Interviewer: The target is a bacterial DUF4180 domain-containing protein, with this sequence: MKTDIMRKNETEVAVIYSDEPLITDIQSALDLAMTVKHETGCTNIALNKDAVTDGFFILSTCLAGEILQKFVNYGIRFAIYGDFSKYTDGWLF

The starting design is this minibinder: QQLQQADVALLIINSSGDNYKFFVWIGGKPVLLLSVKPEEISEDVVEKVKERAEEIFKEKGLEKNIEIFKSLISILFESIFKELKKKQQ

How does it sit?

Designer: All the structures and outcomes here are computed, and none is measured. The binder's first strand pairs with the target's strand through backbone hydrogen bonds to F78, I80 and G82. Binder L10 reaches a hydrophobic patch around target F56 and L68, while the binder's second helix lies across target M6, K8, T11 and V13.

Interviewer: What do V8→R, N14→D and S79→Y do together?

Designer: They are predicted to be strongly advantageous, and all carry forward. In a binder loop, valine only grazes target R77, whereas arginine reaches target G65, L68 and Q69. On the second helix, tyrosine keeps serine's contact with target M6 and adds V15 and Y81, plausibly covering more hydrophobic surface. On the first strand, aspartate retains asparagine's hydrogen bond to the target F84 backbone but brings a like charge near target D83. The credit can't be divided among them.

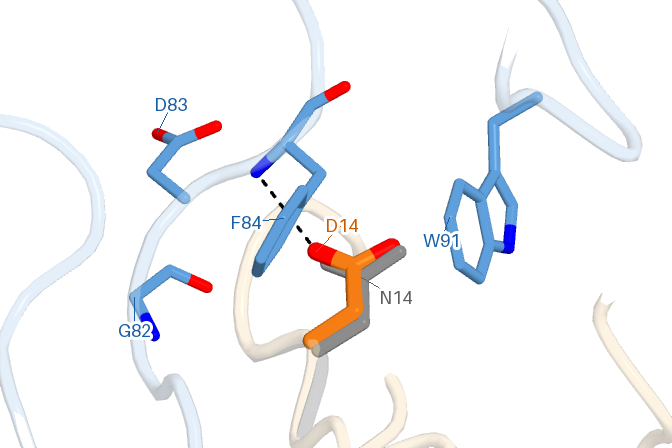
N14→D beside target G82, D83, F84 and W91, with the old side chain gray, the new one orange and target residues blue. In every panel, a dashed line is a polar contact in that particular model; only those that persist from model to model count as bonds in the text.

Interviewer: How about F23→E, G28→W and I75→K?

Designer: That mutant is predicted to be severely damaging, with no reliable placement on the target. In the best design so far, second-strand F23 touches target W91, loop G28 brushes target L59, and helical I75 rests against target M6, K8, T11 and V13. Charges replacing hydrophobic residues could be responsible, as could bulk replacing glycine.

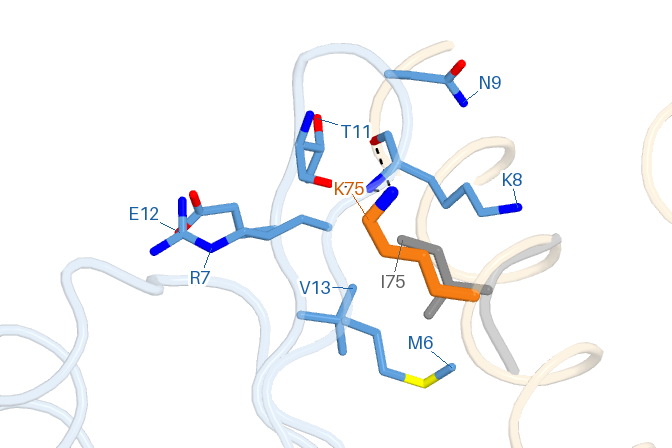
I75→K with target M6, K8, T11 and V13.

Interviewer: And L11→M with I75→V?

Designer: The pair is predicted to be advantageous and joins the best design so far. First-strand methionine keeps the backbone bond to target I80 but loses leucine's bond to F78 and contact with A79. Valine reaches the same target residues as isoleucine, so a smaller hydrophobic group seems sufficient. Binder P30 also picks up target F93, but the contacts don't clearly explain the gain.

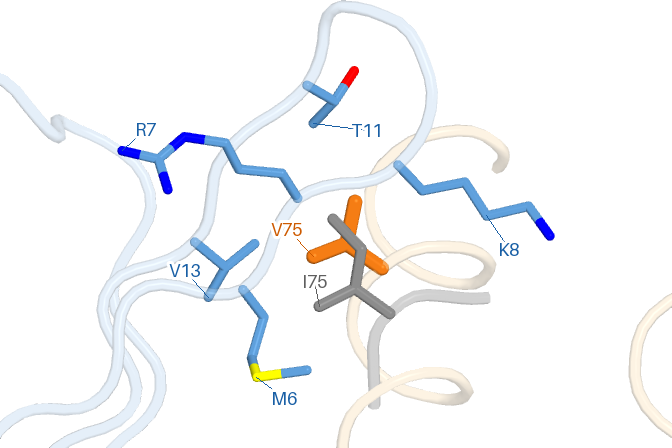
I75→V with target M6, R7, K8, T11 and V13.

Interviewer: What comes of S16→T, W25→F and I68→T?

Designer: The predicted effect is very damaging. In the loop after the first strand, threonine adds hydrogen bonds to target D83 and the F84 and S85 backbone, and helical T68 sits closer to target R77 than isoleucine does. However, second-strand W25 touches target F56, A64 and F93, and phenylalanine trades all that for W91. The new bonds may not make up for the smaller ring.

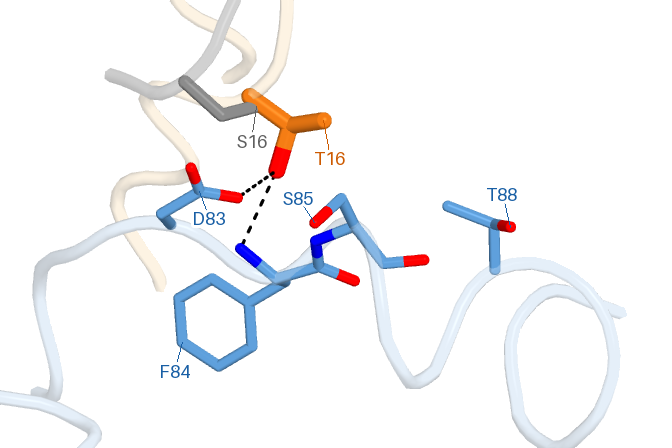
S16→T with target D83, F84, S85 and T88.

Interviewer: Suppose S16→T and W25→F come with Q5→R instead?

Designer: This is also predicted to be damaging, though less so. Loop position 5 only skims target Q69 with either side chain. Threonine makes the same new bonds, while phenylalanine touches target L92 and F93 but again misses F56 and A64. Binder R8 also loses a hydrogen bond to target Q69.

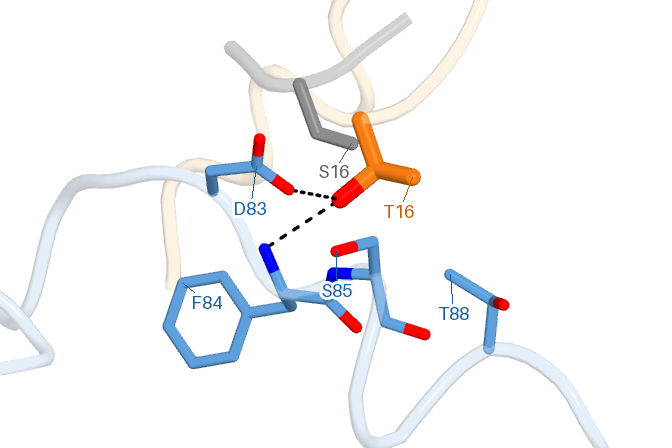
S16→T with target residues D83 to S85 and T88.

Interviewer: How does a mutant with L10→H and S15→I fare?

Designer: The prediction is that it is heavily damaging. First-strand leucine nestles among target F56, L68, F78 and I80. Histidine bonds to the F78 backbone but loses F56 and I80, and a polar ring probably suits this greasy patch poorly. At loop position 15, isoleucine keeps the backbone pairing with target G82 but lacks the hydroxyl that gives serine an extra bond there.

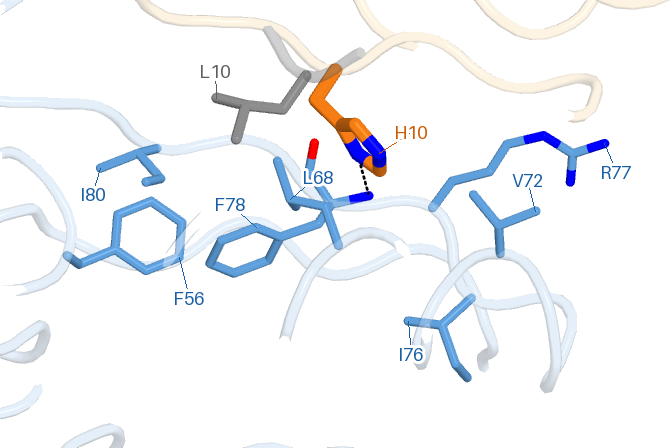
L10→H with target F56, L68, F78 and I80.

Interviewer: What about W25→F alone?

Designer: By itself it is predicted to be strongly damaging. Phenylalanine keeps target F93 but gives up F56 and A64, and binder P30 loses its own contact with F93. I infer that tryptophan's larger ring fills this hydrophobic region better and may support its neighbors. That could contribute to both earlier results with this substitution.

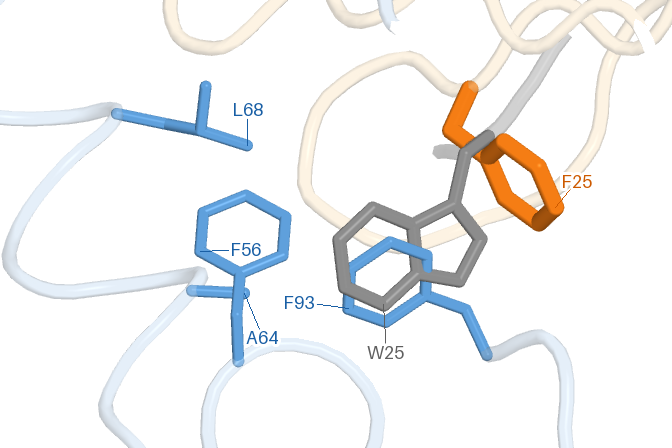
W25→F with target F56, A64, L68 and F93.

Interviewer: And if L10→Y is paired with F23→Y?

Designer: The predictions count that as damaging. Each tyrosine keeps its predecessor's partners: target F56, L68, F78 and I80 for position 10, and target W91 for position 23. Yet binder W25 loses target F56 and A64, and binder R8 loses its bond to target Q69. Extra bulk or polar hydroxyls may unsettle these neighbors.

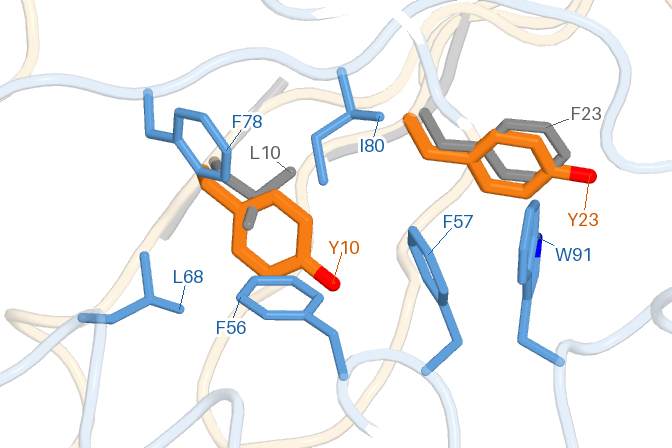
L10→Y and F23→Y with target F56, L68, F78, I80 and W91.

Interviewer: What happens with I12→V and D14→W?

Designer: A large damaging effect is predicted. First-strand isoleucine contacts target F84, W91 and F93, while the shorter valine hardly reaches I80 and F84. Tryptophan removes the like charge near target D83, but forfeits the hydrogen bond to F84 and lies against Y81 and G82. Binder I13 and S15 each lose a bond to target G82, suggesting that this end of the strand pairing frays.

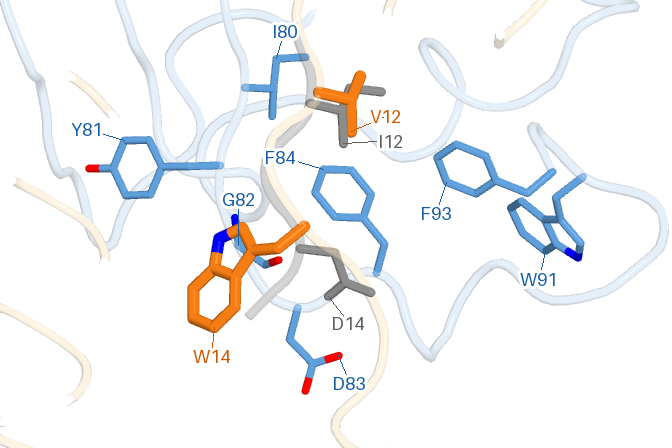
I12→V and D14→W with target I80, Y81, G82, F84, W91 and F93.

Interviewer: Where do Q5→S, D14→I and L76→A lead?

Designer: To a mutant predicted to be highly damaging, with the binder shifted on the target. Position 5 loses its faint contact with target Q69. Isoleucine 14 leaves target F84 and pairs with the I80 and G82 backbone, as binder I13 ordinarily does, so the strand may have slipped. On the second helix, alanine loses leucine's contact with target A79, presumably because it is too short.

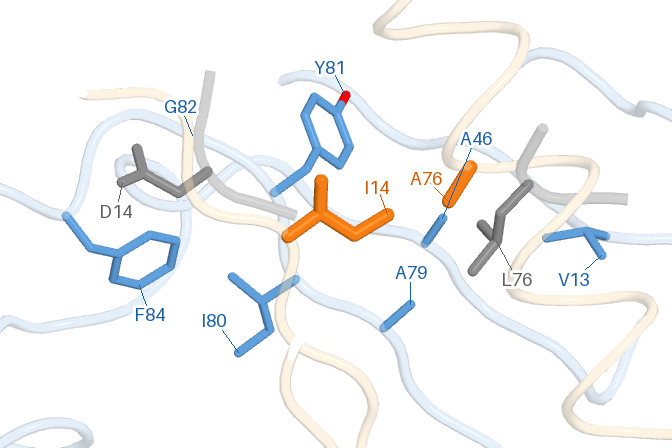
D14→I and L76→A with target A79, I80, Y81, G82 and F84.

Interviewer: How do I13→A and P30→V turn out?

Designer: They are predicted to be very damaging. First-strand alanine keeps the backbone bonds to target I80 and G82 and still touches Y81, though with less surface. On the third strand, valine exchanges proline's contact with target W91 for L92 and keeps F93. Binder W25 loses target F56 and A64, so the harm may be partly indirect.

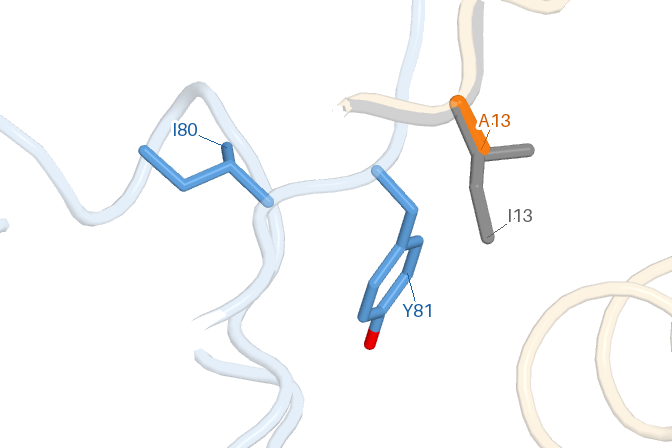
I13→A with target I80 and Y81.

Interviewer: What of R8→Q, L10→P and E78→H?

Designer: That combination is predicted to be damaging. Glutamine bonds to the target G65 backbone but loses arginine's bond to Q69. Proline, generally a poor strand residue, loses target F56 and I80. On the second helix, histidine gives up glutamate's salt bridge to target K8, and binder K82 loses its bridge to target D4. Both hydrophobic fit and charge pairing appear to suffer.

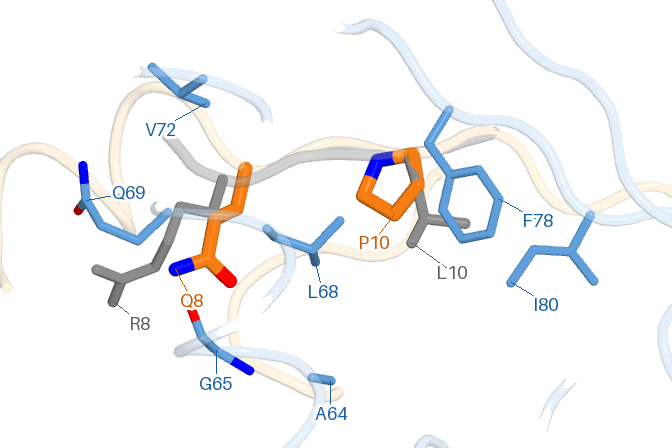
R8→Q and L10→P with target G65, L68, Q69, F78 and I80.

Interviewer: What does L72→F do?

Designer: It is predicted to be advantageous and becomes part of the best design so far. From the second helix, leucine touches only target N44, whereas phenylalanine reaches V13, N44, R77, F78 and A79. Binder M11 also gains a backbone bond to target F78 and contact with A79. The ring probably fills spare room over the target's strands, and as the sole substitution it earns the credit.

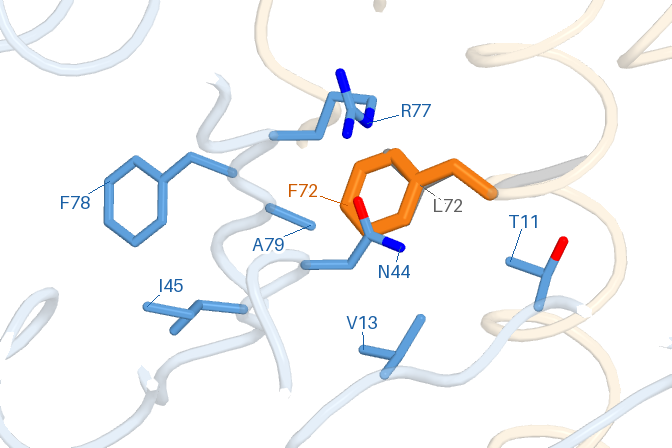
L72→F with target V13, N44, R77, F78 and A79.

Interviewer: And I13→V together with L84→V?

Designer: Their predicted effect is severely damaging, and the local contacts don't explain it. Valine 13 preserves the bonds to target I80 and G82 and the contact with Y81. Helical position 84 has no lasting target contact either way. Elsewhere, binder E43 loses a salt bridge to target K8 and binder V75 loses target R7 and T11, perhaps because smaller side chains alter the binder's own packing.

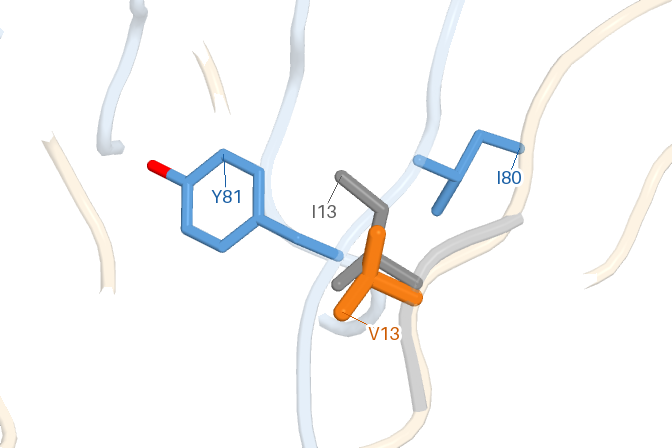
I13→V with target I80 and Y81.

Interviewer: How does W25→F do alongside K82→R?

Designer: That is predicted to be strongly damaging. Tryptophan now lies against target L92, and phenylalanine moves to F93, which binder P30 loses. On the second helix, lysine forms a salt bridge with target D4 and touches M6, while arginine holds neither despite having the same charge. Since W25→F is damaging alone in an earlier design, arginine's share is uncertain.

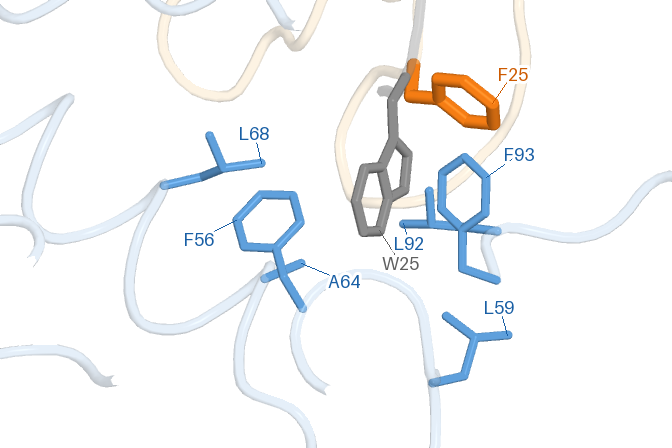
W25→F with target F56, A64, L92 and F93.

Interviewer: What is the outcome for R8→E, I68→L and L76→E?

Designer: Highly damaging, according to the prediction. Glutamate 8 still touches target L68 but loses the bond to Q69. Leucine 68 lets go of target R77. Glutamate 76 only brushes target V13, A46 and A79, where leucine sits firmly against A79, and a charge probably fits poorly among those nonpolar residues.

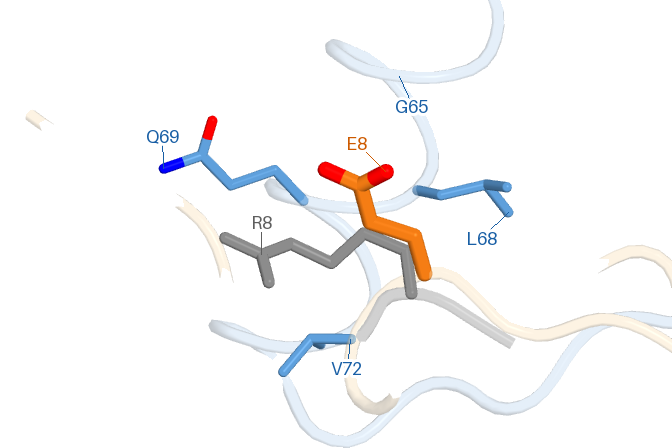
R8→E with target G65, L68, Q69 and V72.

Interviewer: And L10→F, F23→W and E43→R?

Designer: This mutant is predicted to be heavily damaging. Phenylalanine 10 keeps leucine's partners, and tryptophan 23 reaches target W91, which F23 no longer steadily touches. On the first helix, arginine abolishes glutamate's salt bridge to target K8, while binder V75 loses target R7 and T11 and binder L76 loses target A79. Charge reversal is a plausible cause, but so is crowding by the larger rings.

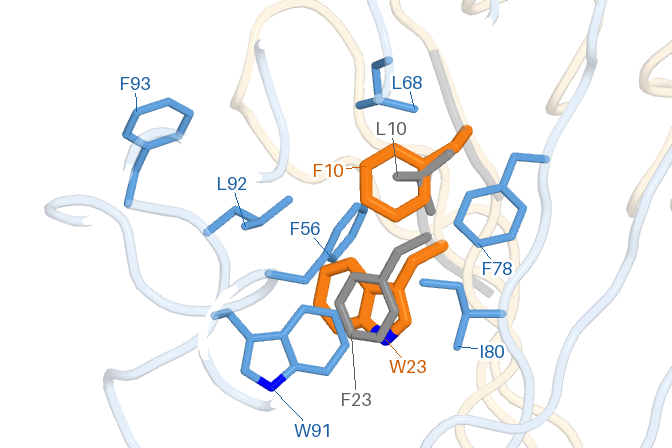
L10→F and F23→W with target F56, L68, F78, I80 and W91.

Interviewer: Which design comes out best overall?

Designer: The one carrying V8→R, L11→M, N14→D, L72→F, I75→V and S79→Y. It is predicted to be far better than the start, with a confidently modelled interface.

Its sequence is: QQLQQADRALMIIDSSGDNYKFFVWIGGKPVLLLSVKPEEISEDVVEKVKERAEEIFKEKGLEKNIEIFKSFISVLFEYIFKELKKKQQ

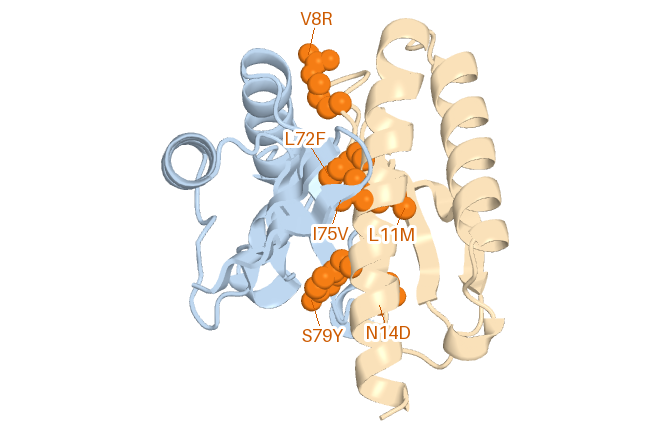
The whole final complex, with the target pale blue, the binder pale orange and side chains that differ from the start as orange spheres.

Interviewer: So what does this target want from a binder?

Designer: The predictions favor a strand paired with target F78, I80 and G82, with binder L10 in the hydrophobic patch, isoleucines at 12 and 13, and small polar residues at 14 and 15 bonding to the target backbone. They favor tryptophan at 25 and a nonpolar helix face: phenylalanine at 72, valine at 75, leucine at 76 and tyrosine at 79. Around that core, binder R8 bonds to target Q69, binder E43 and E78 pair with target K8, and binder K82 pairs with target D4.

They disfavor phenylalanine at 25, rings at 10, smaller side chains at 12 and 13, hydrophobic residues at 14, charges at 75 or 76, and breaking the salt bridges. Only W25→F and L72→F are judged alone, so the other preferences are less certain.